Reading a nanobody interface, one variant at a time

The surface this nanobody covers is mostly helical, with a short strand alongside, and mixes charged side chains with nonpolar and aromatic ones. It belongs to a polymerase beta nucleotidyltransferase domain-containing protein from the Patescibacteria group.

Target sequence: MANNKLYDQIKTIFKKEPEILTAYVIGSTVTKKTTAESDFDLVVVVRNKRIMDSNKVYELVKHLNFPKDLDLSTVDKTSSPIFLFQIITKGELIYEKSRRDKNNFEAFTIHNYYDTAYIRNTYNKFLKDKLAPYAN

Starting nanobody: QVQLVQSGGGLVQAGGSLRLSCAASVRDDDLILMGWYRQAPGKQRELVADIAADGNARYADSGKGRFTISRDNAKNTVYLQMNRLKPEDTAVYYCHAVRSGRGLSEAWGQGTQVTVSS

Co-folded model of the target and the binder:
Amino acid sequence: MANNKLYDQIKTIFKKEPEILTAYVIGSTVTKKTTAESDFDLVVVVRNKRIMDSNKVYELVKHLNFPKDLDLSTVDKTSSPIFLFQIITKGELIYEKSRRDKNNFEAFTIHNYYDTAYIRNTYNKFLKDKLAPYAN
Amino acid sequence: QVQLVQSGGGLVQAGGSLRLSCAASVRDDDLILMGWYRQAPGKQRELVADIAADGNARYADSGKGRFTISRDNAKNTVYLQMNRLKPEDTAVYYCHAVRSGRGLSEAWGQGTQVTVSS
Repeated sequence: MANNKLYDQIKTIFKKEPEILTAYVIGSTVTKKTTAESDFDLVVVVRNKRIMDSNKVYELVKHLNFPKDLDLSTVDKTSSPIFLFQIITKGELIYEKSRRDKNNFEAFTIHNYYDTAYIRNTYNKFLKDKLAPYAN
Repeated sequence: QVQLVQSGGGLVQAGGSLRLSCAASVRDDDLILMGWYRQAPGKQRELVADIAADGNARYADSGKGRFTISRDNAKNTVYLQMNRLKPEDTAVYYCHAVRSGRGLSEAWGQGTQVTVSS
């Protein structure tokens, strides 16, 4: 109930921004935080984070009443393939500029995740043999 | 939920061509990827090609330059044009789709045999 007003406010703000494509709320399994319930973890997907960076996104939303401390991340197609994949598989979508934009981002993320899987699997095997495990 | 119905395939001589088709049973905007995998006897299923709703396509190296994937979004149908076929292309070809709603789900077609004789 309380989140409906916040999500509507975010949607209203973000729809005015051509650079903002989607936004997700993520939980502790993605953030790897020890006190996972202490933050409101918002991930904002932009076309180009050199143009729409985290500071600019923060300025857009800083006046809103978040139920917890805001932890804001801004990502684009150059961000970590693993993190992007976790966002789309485990995150709650709260904003999309269009269905096409959401679908294009998610399709790209799946392609990028699997296109880089060989590199990750080789690296993870090396770490397991020598050092601490690397998460896939 | 999503049913994928394949058509095409069969027996062809080396150097020949085939066109595979795959139609999805649903008509919605959430089919974010459609494509083709293949599996030869004793081998693991491998990607052949896939294509996003915006037309962005990816190809495995084995068919690059010989295979073309295309998509008709109005019909939720994907096509694979396979030219200059080789005996090593012999496999069962499976249509694959990824649907995005409240999370990701996938569907597979029934498979169609492609046999390339020398």

All structures and outcomes here come from computation, not experiment. Numbering runs sequentially along each chain, without an antibody numbering scheme. Each variant is made from, and compared with, the best design so far, and mutations are always in the binder.

1. Q: Binder D30 in CDR1 forms a salt bridge with target R99, and S100 in CDR3 hydrogen-bonds to target K102 and E106. Would the D30W/S100Y variant be predicted to lose grip?

A: Yes, severely, and no reliable pose emerges. Large rings may fit poorly among these charged partners, though neither mutation is tested alone.

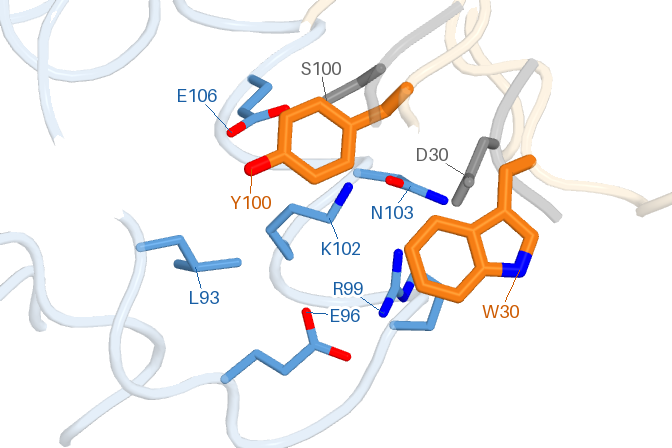
D30W and S100Y overlaid on the earlier pose near target R99, K102 and E106, with old side chains gray, new ones orange and target residues blue. These views use one predicted model apiece and draw its polar contacts as dashes; only those that persist from model to model count as bonds in the text.

2. Q: In CDR2, D50 hydrogen-bonds to target H111, while D54 grazes target N104. Would you keep the D50N/D54G variant or drop it?

A: Either way; predicted binding hardly shifts, and the starting design stays. N50 retains the hydrogen bond, suggesting it needs no charge, and G54 makes no lasting contact.

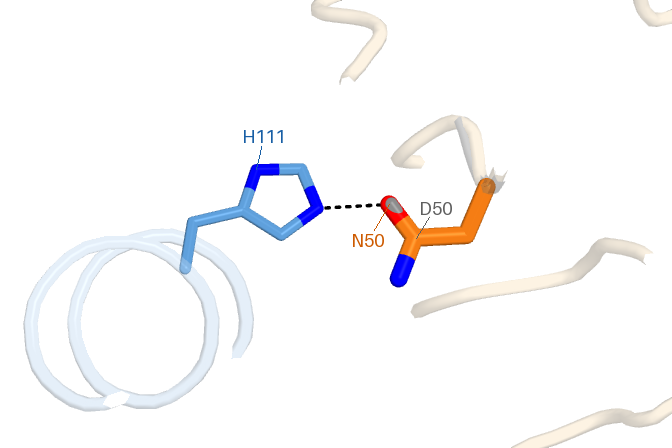
D50N beside target H111, with the old binder overlaid on the new pose.

3. Q: G103 in CDR3 has no stable contact with the target. In predicted binding, is G103R an improvement or a regression?

A: Neither; it performs on par and is set aside. R103 hydrogen-bonds to the target's K90 backbone, binder R102 pairs backbones with target L93, and binder D30 bridges to target K102. Binder R58 loses its hydrogen bond to target H111, perhaps offsetting these gains.

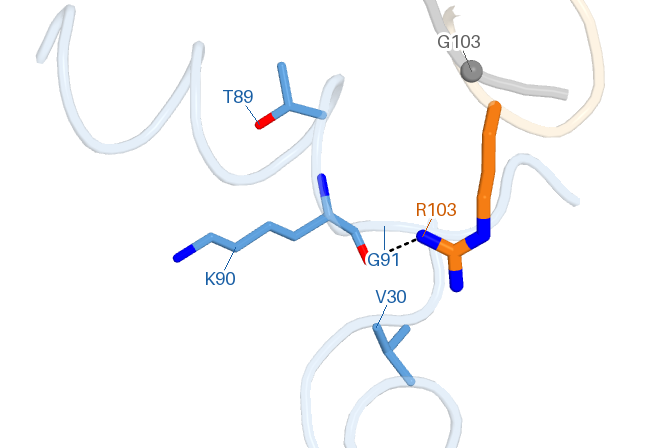
G103R near target T89, K90 and G91.

4. Q: L33 in CDR1 rests against target A107, I110 and H111, and S100 bonds to target K102 and E106. Is L33A/S100P a predicted upgrade or downgrade?

A: A steep downgrade, with no dependable pose. Alanine shortens a nonpolar contact, and proline lacks serine's hydroxyl and backbone NH; either could be responsible.

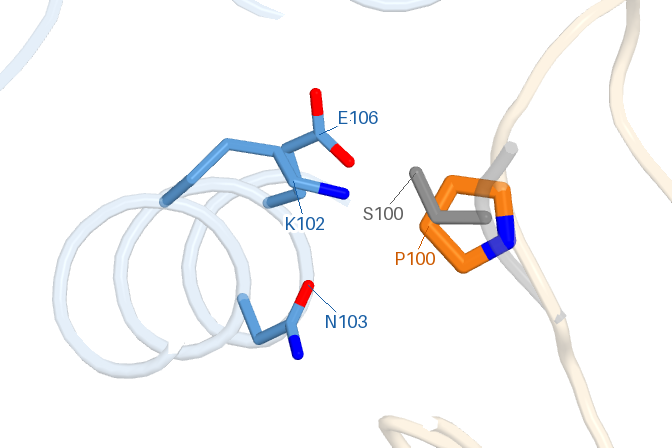
S100P overlaid on the earlier pose near target K102, N103 and E106.

5. Q: D30 pairs with target R99, and L33 covers the patch around target I110. Is predicted binding enhanced by D30N/L33S?

A: No, it is greatly diminished, and the pose becomes uncertain. Small, polar serine seems a poor cover for that patch, but the charge at position 30 disappears too.

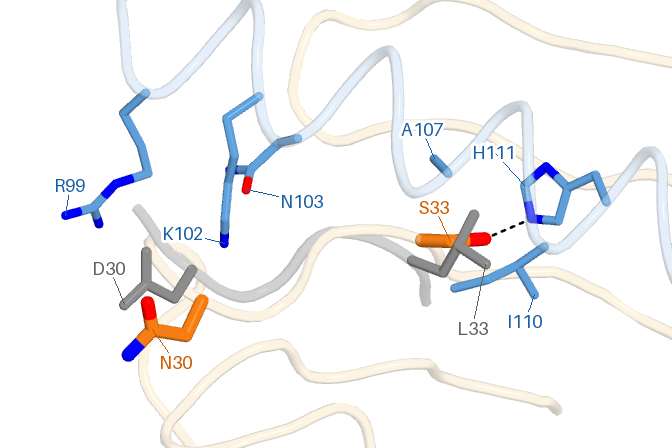
D30N and L33S near target R99, A107, I110 and H111.

6. Q: D30 and S100 engage target R99, K102 and E106. Would the D30A/S100N variant lose grip in the model?

A: Yes, its grip loosens, and no trustworthy pose is found. Alanine cannot form the salt bridge, and asparagine may not reproduce serine's compact bonding geometry.

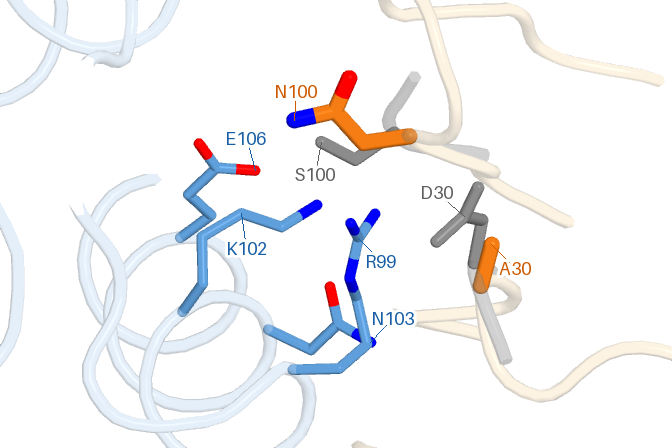
D30A and S100N overlaid on the earlier pose near target R99, K102 and E106.

7. Q: R58 in CDR2 packs against and hydrogen-bonds to target H111, and forms a salt bridge with target D115. Would you keep R58Y or drop it?

A: Keep it; predicted binding improves greatly, making it the best design so far. The pose shifts, and Y58 lies against target H111 and Y114. Binder D50 and framework residue L47 now reach Y114 too, D50 with a hydrogen bond. This aromatic cluster apparently outweighs the lost salt bridge.

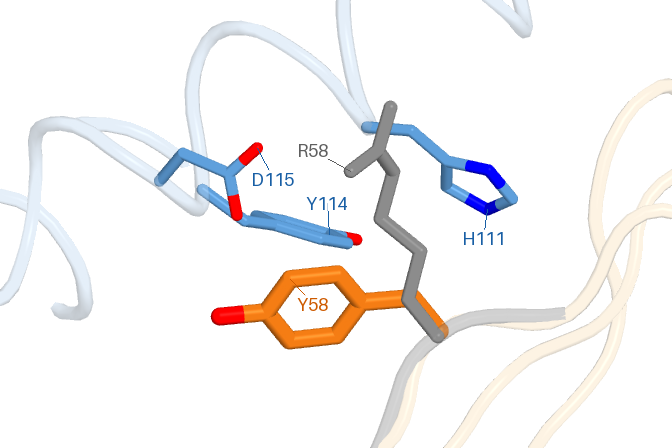
R58Y near target H111, Y114 and D115, with the old binder overlaid on the new pose.

8. Q: In the R58Y design, D30 packs and pairs with target R99, while G103 has no steady partner. Is D30N/G103R a predicted improvement or regression?

A: An improvement, and both mutations carry forward. N30 hydrogen-bonds to target K102, and R103 to the target's K90 backbone. Binder R102 gains a salt bridge with target E92 and a backbone bond with L93, while binder I32 leaves target A107. G103R alone was neutral in the starting design, but the background has changed, so neither mutation can claim the credit.

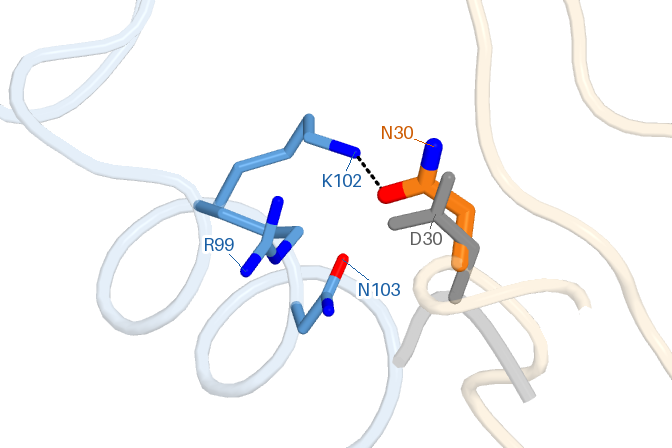
D30N near target R99, K102 and N103.

9. Q: Y58 lies against target H111 and Y114. For predicted binding, is Y58G an upgrade or a downgrade?

A: A large downgrade. G58 holds no steady contact, and binder L47 and D50 also lose target Y114. The ring seems to support its neighbours' contacts as well as its own.

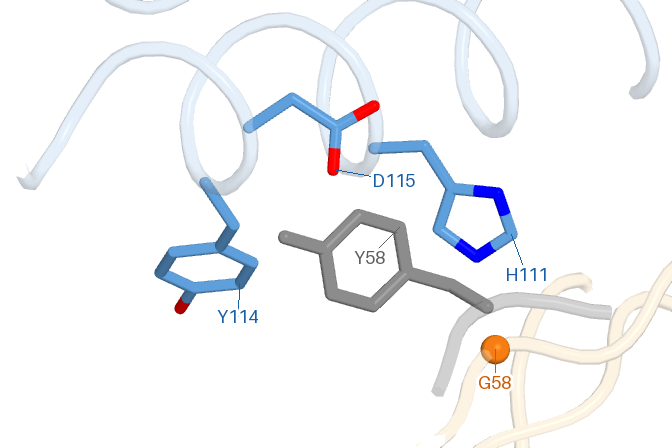
Y58G near target H111, Y114 and D115.

10. Q: D54 brushes target N104, and S100 hydrogen-bonds to target K102 and E106. Does D54S/S100N enhance computed binding?

A: No, it falls sharply, leaving no reliable pose. Every variant replacing S100 has fared badly, which points to the serine, although each carried a second mutation.

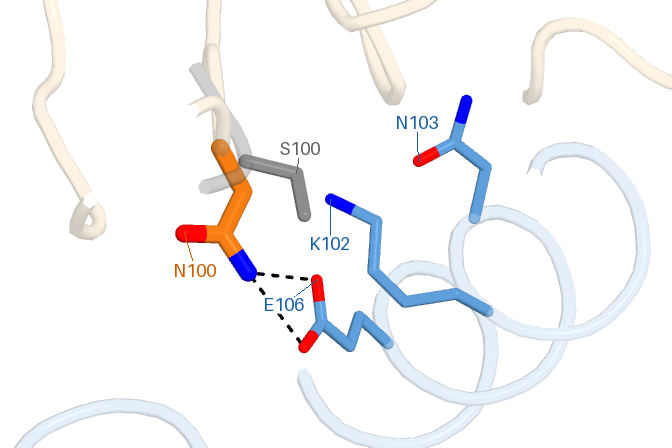
S100N near target K102, N103 and E106.

11. Q: In CDR2, D54 and A57 only skim target N104 and H111, respectively. Would D54T/A57L be expected to lose grip?

A: Yes, by a wide margin. Both new residues still only skim the surface, and binder D50 stops packing against target Y114. These small contact changes do not explain so large a drop.

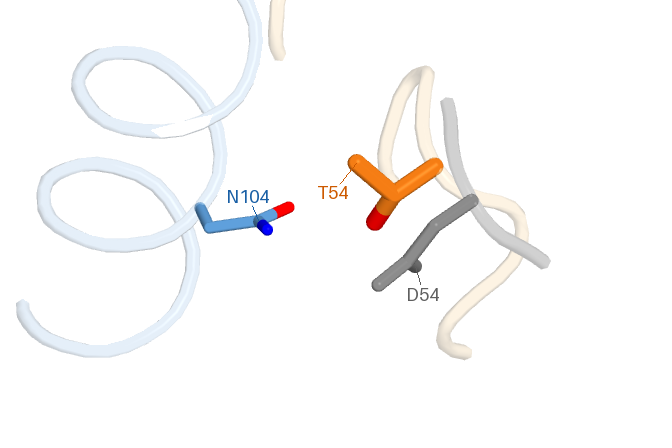
D54T beside target N104.

12. Q: D29 in CDR1 now packs and forms a salt bridge with target R99, and L33 sits on target A107, I110 and H111. Would you keep D29Y/L33N or drop it?

A: Drop it; predicted binding suffers heavily, and the pose cannot be trusted. Losing the charge pair or putting an amide on a largely nonpolar patch could each account for this.

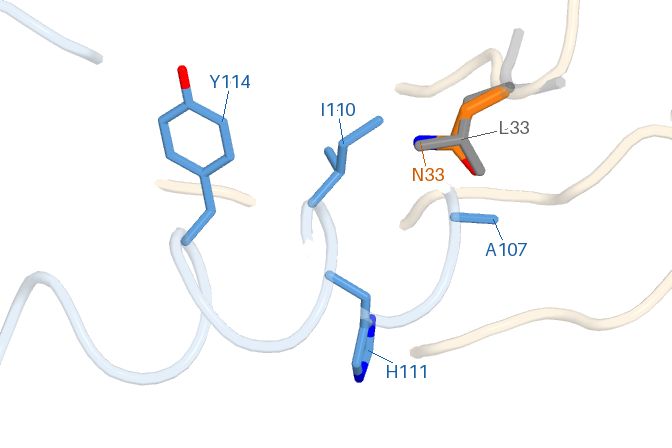
L33N near target A107, I110, H111 and Y114.

13. Q: R102 in CDR3 packs and forms a salt bridge with target E92, and pairs backbones with target L93. Is R102Y a modelled improvement or regression?

A: A regression. Y102 keeps the packing and backbone bond but offers E92 only a neutral hydrogen bond, and binder D29 loses its salt bridge with target R99. Positive charge probably suits this position better.

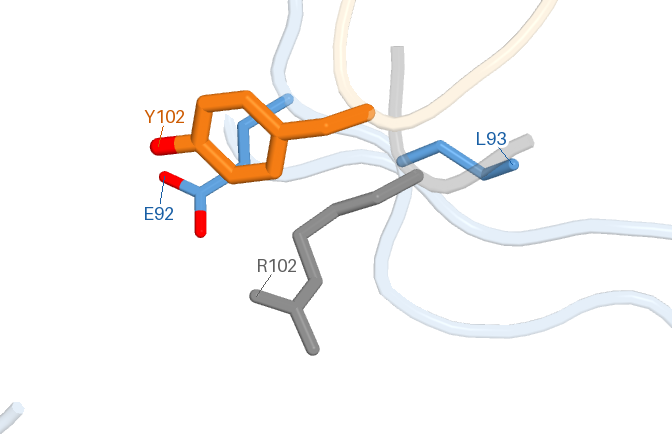
R102Y beside target E92 and L93.

14. Q: D50 hydrogen-bonds to target H111 and Y114 and packs against the latter, while L104 in CDR3 rests on target I88 and T89. Is D50N/L104Y a predicted upgrade or downgrade?

A: A downgrade. Y104 keeps leucine's partners, but N50 holds only H111. Despite some gains elsewhere, binder N30 and S100 lose hydrogen bonds to target K102. D50N may cost more now that there is a Y114 contact to lose, though L104Y could also be responsible.

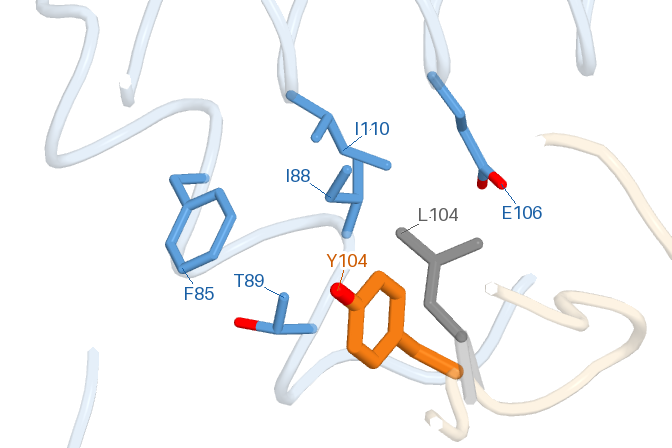
L104Y near target F85, I88, T89 and I110.

15. Q: In CDR3, V98 grazes target I110, and G101 grazes target L93 and K102. Is predicted binding enhanced by V98I/G101F?

A: Yes, and both mutations carry forward. I98 still only grazes I110, and F101 has no stable partner. However, binder N30 gains packing and a hydrogen bond with target R99, and binder S100 gains a backbone bond to target K102. The effect may be indirect, through loop shape.

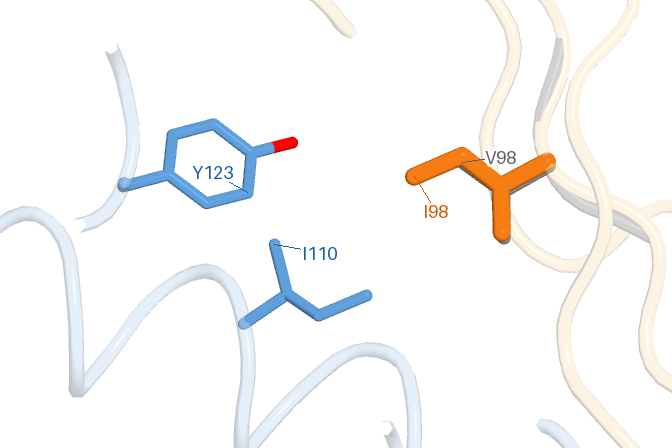
V98I near target I110 and Y123, with the old binder overlaid on the new pose.

16. Q: I32 in CDR1 packs against target N103 and E106. Would I32T lose grip in the prediction?

A: Yes, its grip loosens, so isoleucine stays. T32 keeps both partners, hydrogen-bonds to N103 and reaches target A107, but binder S100 loses a hydrogen bond to target K102. The larger nonpolar side chain may hold the neighbouring loop in place better.

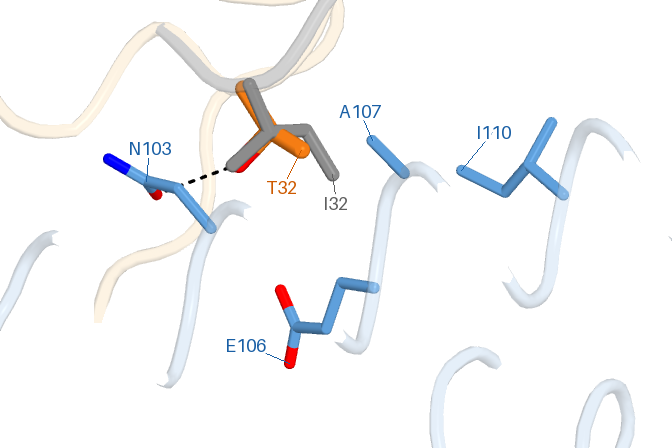
I32T near target N103, E106 and A107.

The best design overall is variant 15, carrying D30N, R58Y, V98I, G101F and G103R. It has a confidently modelled interface and is predicted to bind far better than the start.

Final sequence: QVQLVQSGGGLVQAGGSLRLSCAASVRDDNLILMGWYRQAPGKQRELVADIAADGNAYYADSGKGRFTISRDNAKNTVYLQMNRLKPEDTAVYYCHAIRSFRRLSEAWGQGTQVTVSS

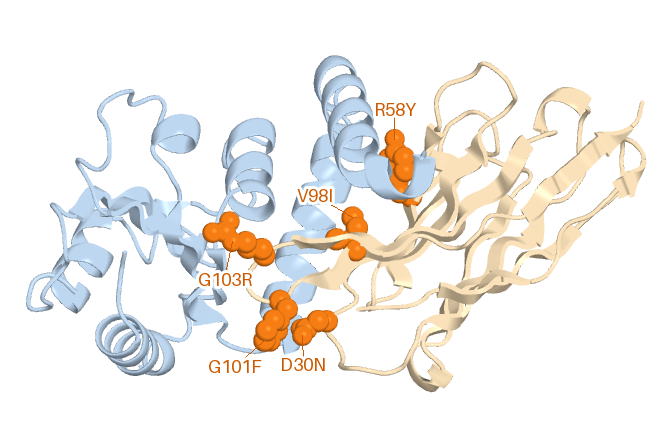
The final complex, with the target pale blue, the binder pale orange and side chains that differ from the start as orange spheres.

For this target, the predictions most clearly favor an aromatic ring at binder position 58, against target H111 and Y114, supported by binder L47 and D50. They favor nonpolar side chains at binder 32, over target N103 and E106, and at 33, over A107, I110 and H111. Leucine at binder 104 covers target I88 and T89.

At the charged end, they favor an acid at binder 29 for target R99, asparagine at 30 for R99 and K102, a small hydroxyl at 100 for K102 and E106, and arginine at 102 for E92. Only positions 32, 58 and 102 among these were changed alone, so the other preferences are less certain.

The predictions argue against removing the ring at 58 or the charge at 102, putting small or polar residues at 32 or 33, replacing S100, or combining D54T with A57L. They also caution against trusting a new hydrogen bond when established ones are lost elsewhere.